# Editing a minibinder against an endolysin

The surface our binder covered on its target, an endolysin, had two parts. One was a helical stretch of small residues: serine, alanine and glycine. Beside it ran a loop carrying a tryptophan and several lysines.

Here is the target: MMQISSNGITRLKREEGERLKAYPDSRGIPTIGVGHTGKVDGKPVVSGMTITAEKSSELLKEDLQWVEDAISSLVRVPLNQNQYDALCSLIFNIGKSAFAGSTVLRQLNLKNYQAAADAFLLWKKAGKDPDILLPRRRRERALFLS

And here is the starting binder, 80 residues long: DRLERGAESLEPAAQSSDEAELARAFEFGVRLHRYLRARGRRDDADFVRHQLRAMIEQGDFDDPELRRRYRALLAEVERE

Here is the predicted structure of the unmutated complex.
């Protein structure tokens, strides 16, 4: 059973950033840790909430489970560790539905690994900014191809 | 013929930051999904359905009437 590597975790924290005090994301959603918007010890994230670095890592491990489950259920072809880590980073950012409908997944399940890597670059917009995520996608593509 | 090739062109339009282009992509996607289903192209229709859901979940539509309408259309698509 594949799991995200320690390098993959480090890279994901670098891409997402880690904040131990709750903050609103670009859409105003209360967020904490490494992009965490779900509950913390059964309570919703609210303004003023703080967590420890250890709690932040625990939340990230929880939040990665749905990503790893998505890969397990949707990807039907072999992945090396770098490809797996890159997909984790992409899916964590874009969500399961977006990945399930993506050219990345479609090409990947045809064993078209180069085309799958190139398709990461399609997922570049955030809000009204049409390409703010393109540098991140290029880093993920490079990891996938390494 | 145009609908048969539409899956390849839908994903770039679905990633537009322009609401008018997103709206056109969503409506085209609904027609494409139904077309693909009618032709027995289940896997292709499933990919289109996921794209439609993703456009709704990413919250890119600012107009609340458009959001309501497209959520209703998505619900229809997902019941099929």
């Amino acid at each position: 059973m594949m799991q995200i590597s320690s390098n993959g975790i480090t890279r994901l924290k670098r891409e997402e950033g880690e904040r131990l005090k709750a903050y609103p994301d670009s859409r105003g959603i209360p967020t904490i840790g490494v992009g965490h918007t779900g509950k913390v010890d059964g309570k919703p994230v609210v303004s003023g909430m703080t967590i420890t670095a250890e709690k932040s890592s625990e939340l990230l491990k929880e939040d990665l489970q749905w990503v790893e489950d998505a890969i397990s259920s949707l990807v039907r072809v072999p992945l090396n560790q770098n490809q797996y880590d890159a997909l984790c980073s992409l899916i964590f950012n874009i969500g399961k539905s977006a990945f399930a409908g993506s050219t990345v997944l479609r090409q990947l399940n045809l064993k078209n690994y180069q085309a799958a890597a190139d398709a990461f670059l399609l997922w570049k917009k955030a809000g009204k900014d049409p390409d703010i995520l393109l540098p991140r996608r290029r880093r993920e593509r490079a990891l996938f191809l390494s | 013929d145009r609908l048969e090739r539409g899956a390849e062109s839908l994903e770039p339009a679905a990633q537009s930051s322009d609401e008018a282009e997103l709206a056109r992509a969503f409506e085209f996607g609904v027609r494409l999904h139904r077309y693909l289903r009618a032709r027995g192209r289940r896997d292709d229709a499933d990919f289109v359905r996921h794209q439609l859901r993703a456009m709704i979940e990413q919250g890119d539509f600012d107009d609340p009437e458009l959001r309501r309408r497209y959520r209703a259309l998505l619900a229809e698509v997902e019941r099929e």

Every structure and outcome I describe was computed, and none was measured.

The binder met this surface mainly through its first and third helices. A script chose the edits, and each variant was compared with its parent, the best design so far.

## 1. P12S and H50F

Binder P12, in helix 1, had no lasting target contact, while H50, in helix 3, rested on target A100. Per the model, P12S with H50F probably boosted affinity, and both were kept.

F50 still lay on A100, and S12 found no partner. Elsewhere, binder E4 gained a hydrogen bond to target Q107, the binder's A14 backbone bonded to target K125, and binder Q15 met target L122. A nonpolar ring may suit alanine's methyl group, and removing proline may relax the helix, but we cannot separate the two.

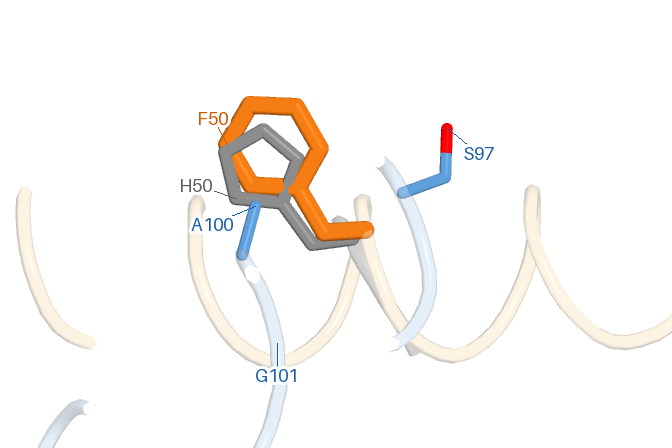
H50F beside target S97, A100 and G101, with the old side chain gray, the new one orange and target residues blue. Dashes in these pictures mark polar contacts in a single prediction; some don't hold up in repeat predictions, and the text doesn't count them.

## 2. E11P

Binder E11, in helix 1, nestled against target S102, T103, L122 and W123, hydrogen-bonding to W123 and to T103's side chain and backbone. With E11P, the predicted association seemed to deteriorate sharply, so the parent stayed.

The binder could not be placed reliably. Proline cannot make those bonds and probably distorted the helix too.

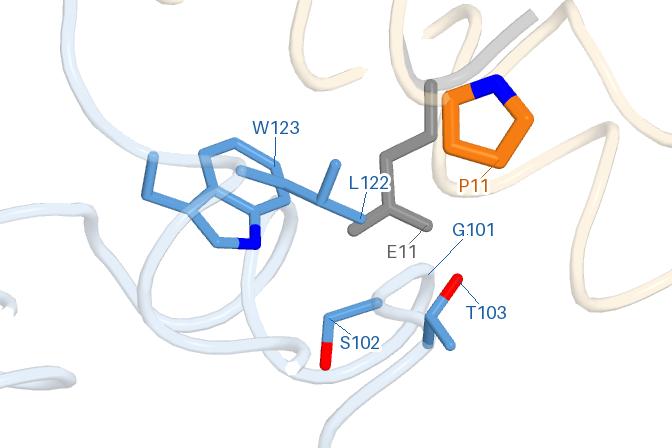
E11P with target S102, T103, L122 and W123.

## 3. E8Q and F50L

Binder E8, in helix 1, only grazed target T103, and F50 covered target A100. Due to E8Q and F50L, the modelled interaction was undermined, and neither was kept.

Q8 still grazed T103 and L50 touched target A100 and G101, but binder Q15 lost a hydrogen bond to target K125's backbone. Leucine may fit less well than a ring, though either edit could be responsible.

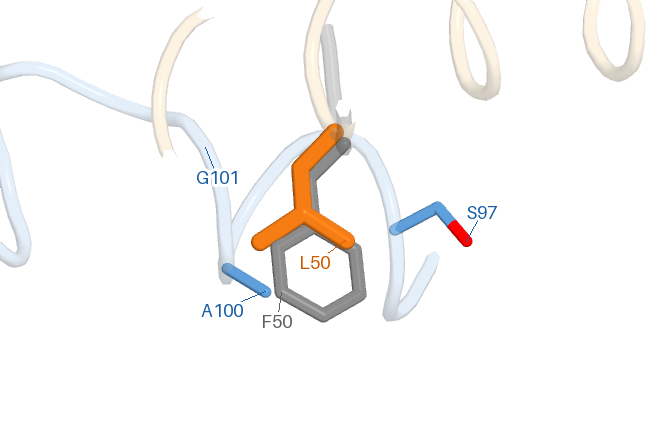
F50L near target S97, A100 and G101.

## 4. Q51M

Binder Q51, in helix 3, leaned on target G101 and hydrogen-bonded to its backbone. The Q51M variant was predicted to bind better and became the parent.

M51 lay against both G101 and target W123. A flexible, nonpolar chain against tryptophan apparently outweighed the lost bond, even though binder Q15 also let go of target L122 and the backbone of K124 and K125.

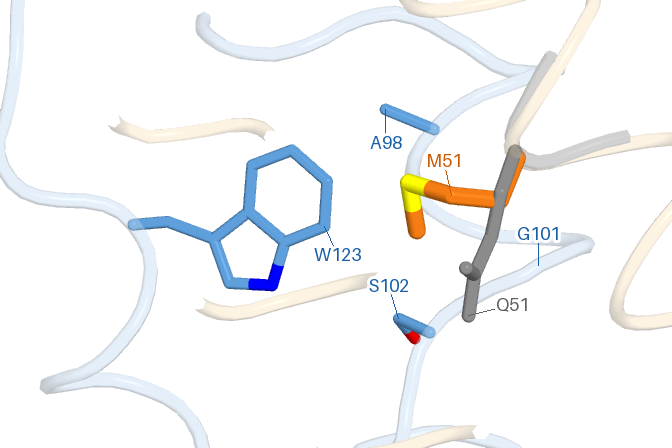
Q51M among target A98, G101, S102 and W123.

## 5. F47S and G59A

Binder F47, in helix 3, spread across target A100, G101, L105 and R106, while G59, in a binder loop, had no stable partner. What F47S and G59A did to computed binding was strengthen it, and both were carried forward.

S47 touched only G101, and A59 stayed free. New hydrogen bonds joined binder S12 to target K125 and binder Q15 to the target backbone at L122 and K124. Binder E8, E11 and A14 lost contacts with target T103, L122 and K125, respectively. Perhaps shedding bulk let the binder settle differently, although neither edit was tested alone.

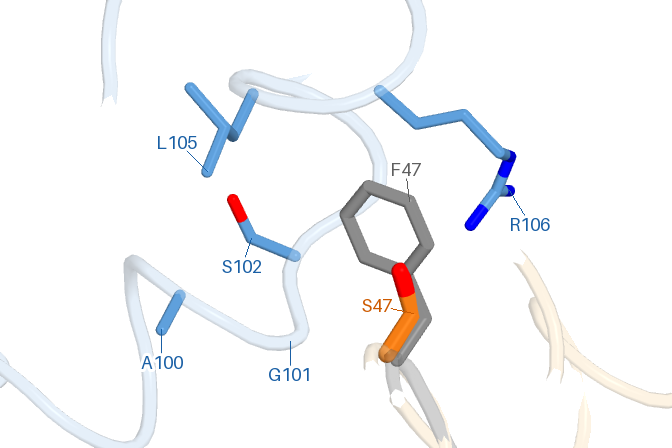
F47S with target A100, G101, L105 and R106.

## 6. F50S and M51Y

Binder F50 sat on target A100, and M51 on target G101 and W123. Per the model, F50S with M51Y probably lowered affinity greatly, and the pair was dropped.

No trustworthy arrangement of the complex emerged. Serine may have offered too little nonpolar surface, tyrosine too much bulk, or both.

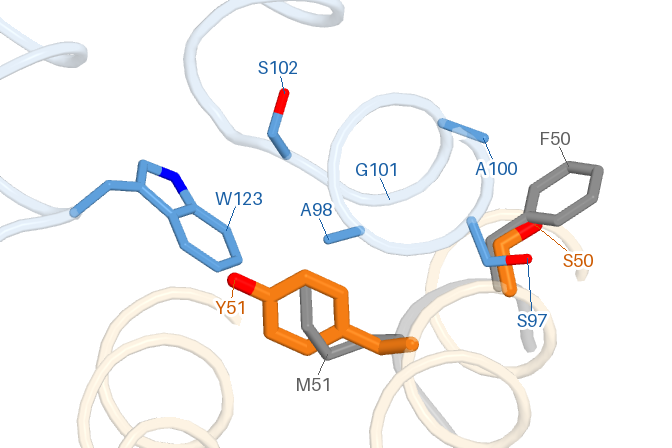
M51Y and F50S near target A100, G101 and W123.

## 7. E4H and Q15S

In helix 1, binder E4 hydrogen-bonded to target Q107. Binder Q15 bonded to the target backbone at L122, K124 and K125 and lay against W123 and K125. With E4H and Q15S, the modelled association seemed to deteriorate badly, and the parent remained.

H4 merely brushed target R106 and Q107, and S15 held only K125. Binder A14 reached W123 and binder E21 formed a salt bridge with K125, but these presumably could not replace the lost hydrogen bonds.

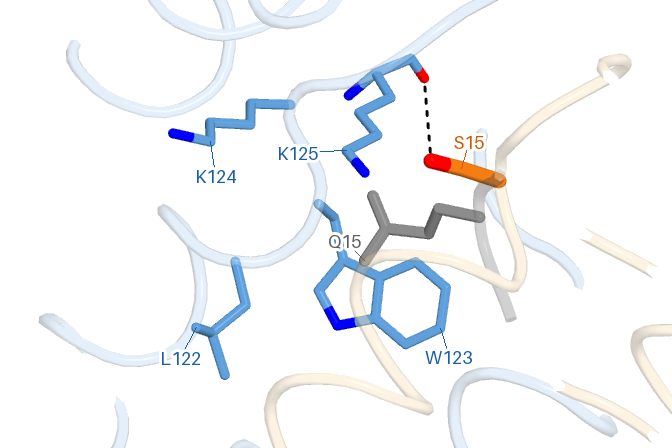
Q15S alongside target L122, W123, K124 and K125.

## 8. E8Q and E11D

Binder E8 skimmed target T103, while E11 hydrogen-bonded to target T103 and W123. Due to E8Q and E11D, the predicted interaction was severely undermined, and both were discarded.

Yet D11 kept glutamate's bonds, both new residues touched target L122, and the only loss was binder S47's contact with target G101. The contacts hardly explain so large a drop. The shorter aspartate may have strained the fit.

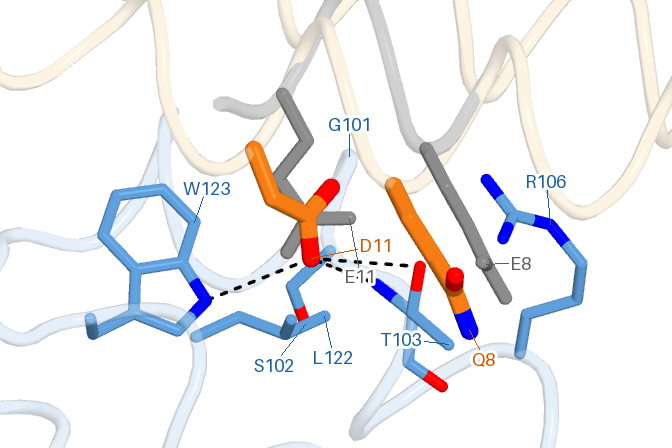
E11D and E8Q with target T103, L122 and W123.

## 9. D43E

Binder D43, in helix 3, had no persistent target contact. The D43E variant was predicted to bind about equally and was not adopted.

E43 made no contact either, so the same charge on a longer side chain probably mattered little.

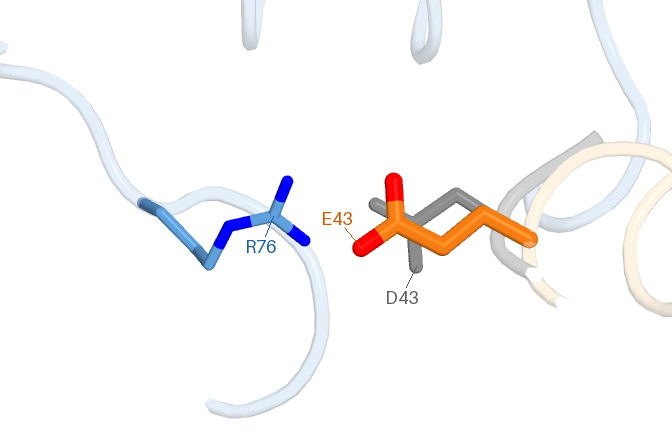
D43E with target R76.

## 10. S17M and F50H

S17, in a binder loop, touched target G127 and hydrogen-bonded to its backbone, while F50 covered target A100. What S17M and F50H did to expected binding was weaken it greatly, so the parent stood.

The binder sat differently, with neither new residue steadily engaged. Losing serine's hydroxyl, returning to a more polar ring, or both may have dislodged it.

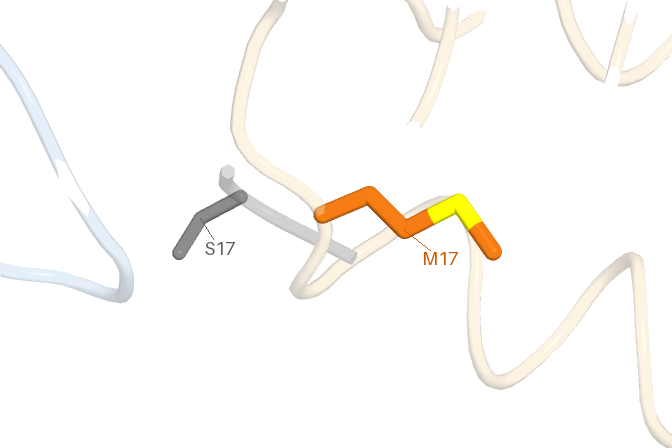
S17M, with the parent overlaid on the variant.

## 11. L36R

Binder L36, in helix 2, had no regular partner on the target. Per the model, L36R probably did not alter affinity, and it was left behind.

R36 also went unpartnered, which likely explains why the added charge made little difference.

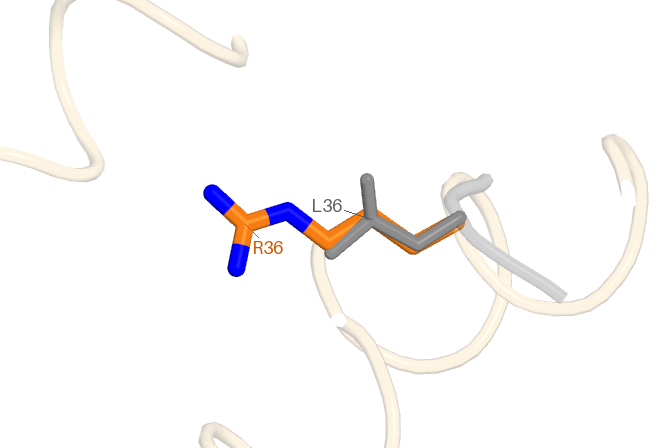
A close view of L36R.

## 12. S12D and E27D

Binder S12 hydrogen-bonded to target K125 through both backbone and side chain, while E27, in helix 2, stood clear. With S12D and E27D, the computed association seemed to improve, giving us a new parent.

D12 formed a salt bridge with K125, and D27 remained clear. Pairing opposite charges is a plausible reason, though the edits were not tested separately.

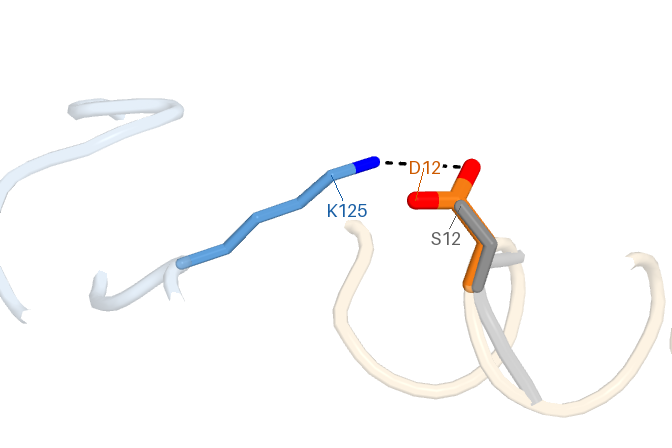
S12D beside target K125.

## 13. E11P and A38R

Binder E11 engaged target S102, T103 and W123, whereas A38, in helix 2, had no lasting contact. Due to E11P and A38R, the modelled interaction was deeply undermined, and neither was retained.

The binder shifted, and neither new residue held the target. Since E11P had been so damaging alone, it was the likely cause.

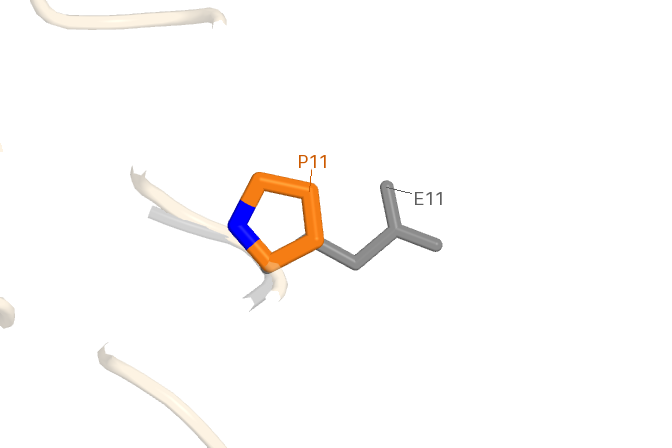
E11P, with parent and variant superimposed.

## 14. D12E and F50L

Binder D12 paired with the charge of target K125, and F50 rested on target A100. The variant with D12E and F50L was predicted to bind far worse and was set aside.

L50 still touched A100, but E12 held K125 only through a backbone hydrogen bond. The longer acid may have misplaced its charge, though losing the ring could also account for the drop.

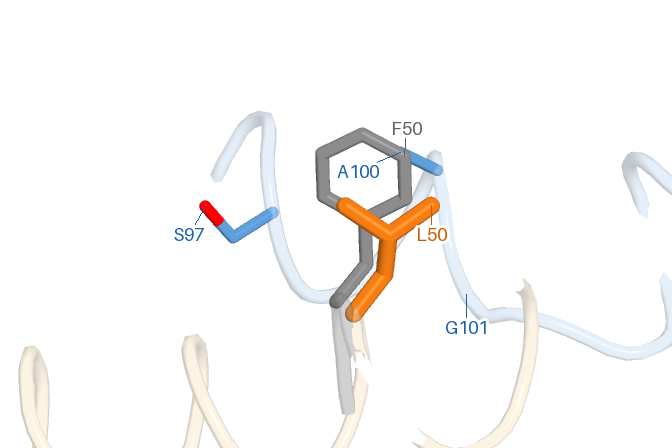
F50L beside target S97, A100 and G101.

## 15. E11P and S47A

Binder E11 bonded to target T103 and W123, and S47 touched target G101. What E11P and S47A did to predicted binding was weaken it drastically, and the parent stayed.

Both positions lost their contacts as the binder moved. Proline was probably enough to cause this, so we learned little about S47A.

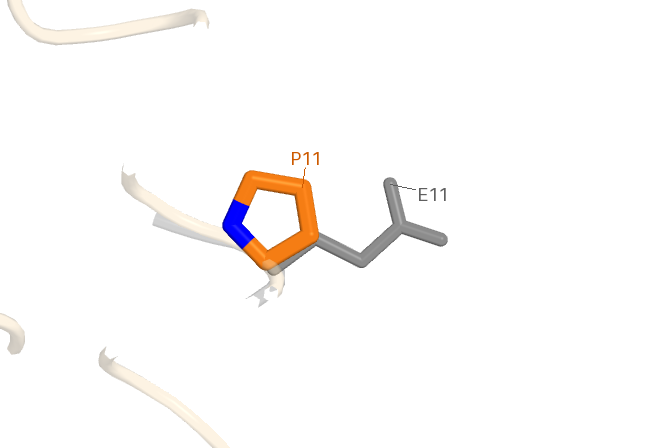
E11P, with the parent laid over the variant.

## 16. E11T

Binder E11 again started against target S102, T103 and W123. Per the model, E11T probably lowered affinity steeply, and it was rejected.

The binder took another position, leaving T11 unengaged. Threonine is short and uncharged, so the trouble with proline likely included the missing carboxylate as well as any helix distortion.

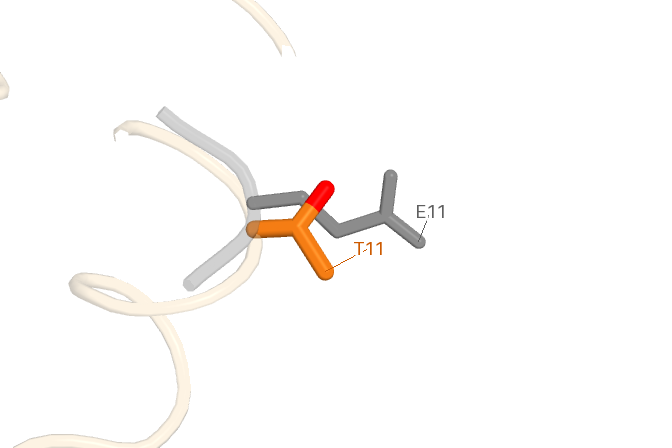
E11T in an overlay of parent and variant.

## 17. F50L

Binder F50 lay on target A100. With F50L alone, the predicted association seemed to deteriorate sharply, and phenylalanine stayed.

L50 touched the same alanine, so the contacts do not explain the loss. A flat ring may cover this surface better than a branched chain. This result also means we cannot blame variant 14 on D12E.

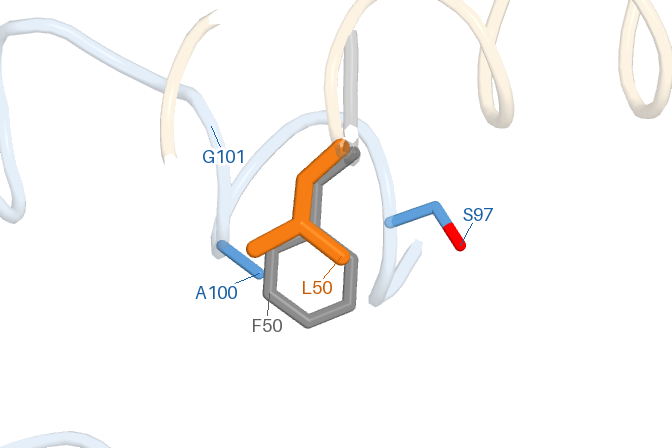
F50L with target S97, A100 and G101.

## 18. E11I and F50S

Binder E11 hydrogen-bonded to target T103 and W123, while F50 covered target A100. Due to E11I and F50S, the computed interaction was heavily undermined, and the parent was kept.

The binder lay differently, with neither residue in steady contact. Isoleucine's side chain cannot hydrogen-bond and serine covers little surface, so both may have contributed.

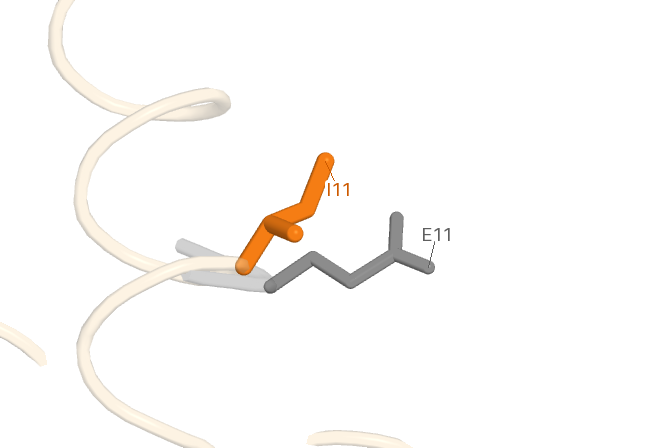
E11I, with the parent superimposed on the variant.

## What this target wants

The best design was variant 12, which differed from the start by P12D, E27D, F47S, H50F, Q51M and G59A. It was predicted to bind far better than the starting binder, with a confidently modelled interface.

Here is its sequence: DRLERGAESLEDAAQSSDEAELARAFDFGVRLHRYLRARGRRDDADSVRFMLRAMIEQADFDDPELRRRYRALLAEVERE

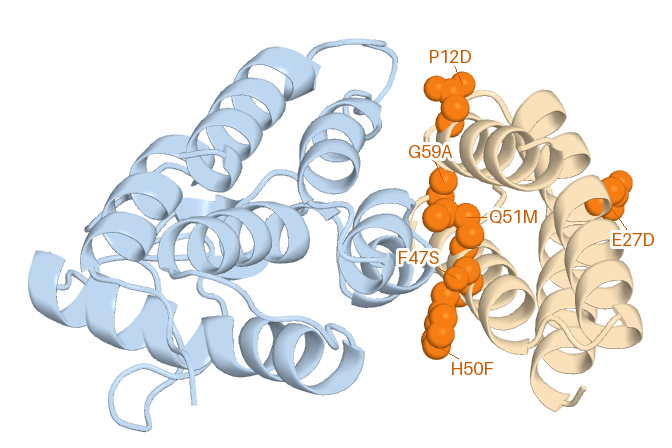
The final complex, with the target pale blue, the binder pale orange and side chains that differ from the start as orange spheres.

On helix 1, the predictions favored precisely placed polar groups, above all glutamate at binder position 11, bonding to target T103 and W123. With evidence only from paired edits, they also favored aspartate at 12 for target K125, glutamine at 15 for the target loop's backbone, and glutamate at 4 for target Q107.

On helix 3, they favored nonpolar cover: phenylalanine at 50 over target A100 and methionine at 51 against target G101 and W123, with a small serine sufficing at 47. Binder A54, E57 and Q58 extended the interface around target I94, S97 and A98 but were never varied.

Single edits away from the interface, at 36 and 43, changed little. What the predictions warned against most consistently was replacing the glutamate at 11 or giving up the phenylalanine at 50, even for a close chemical relative.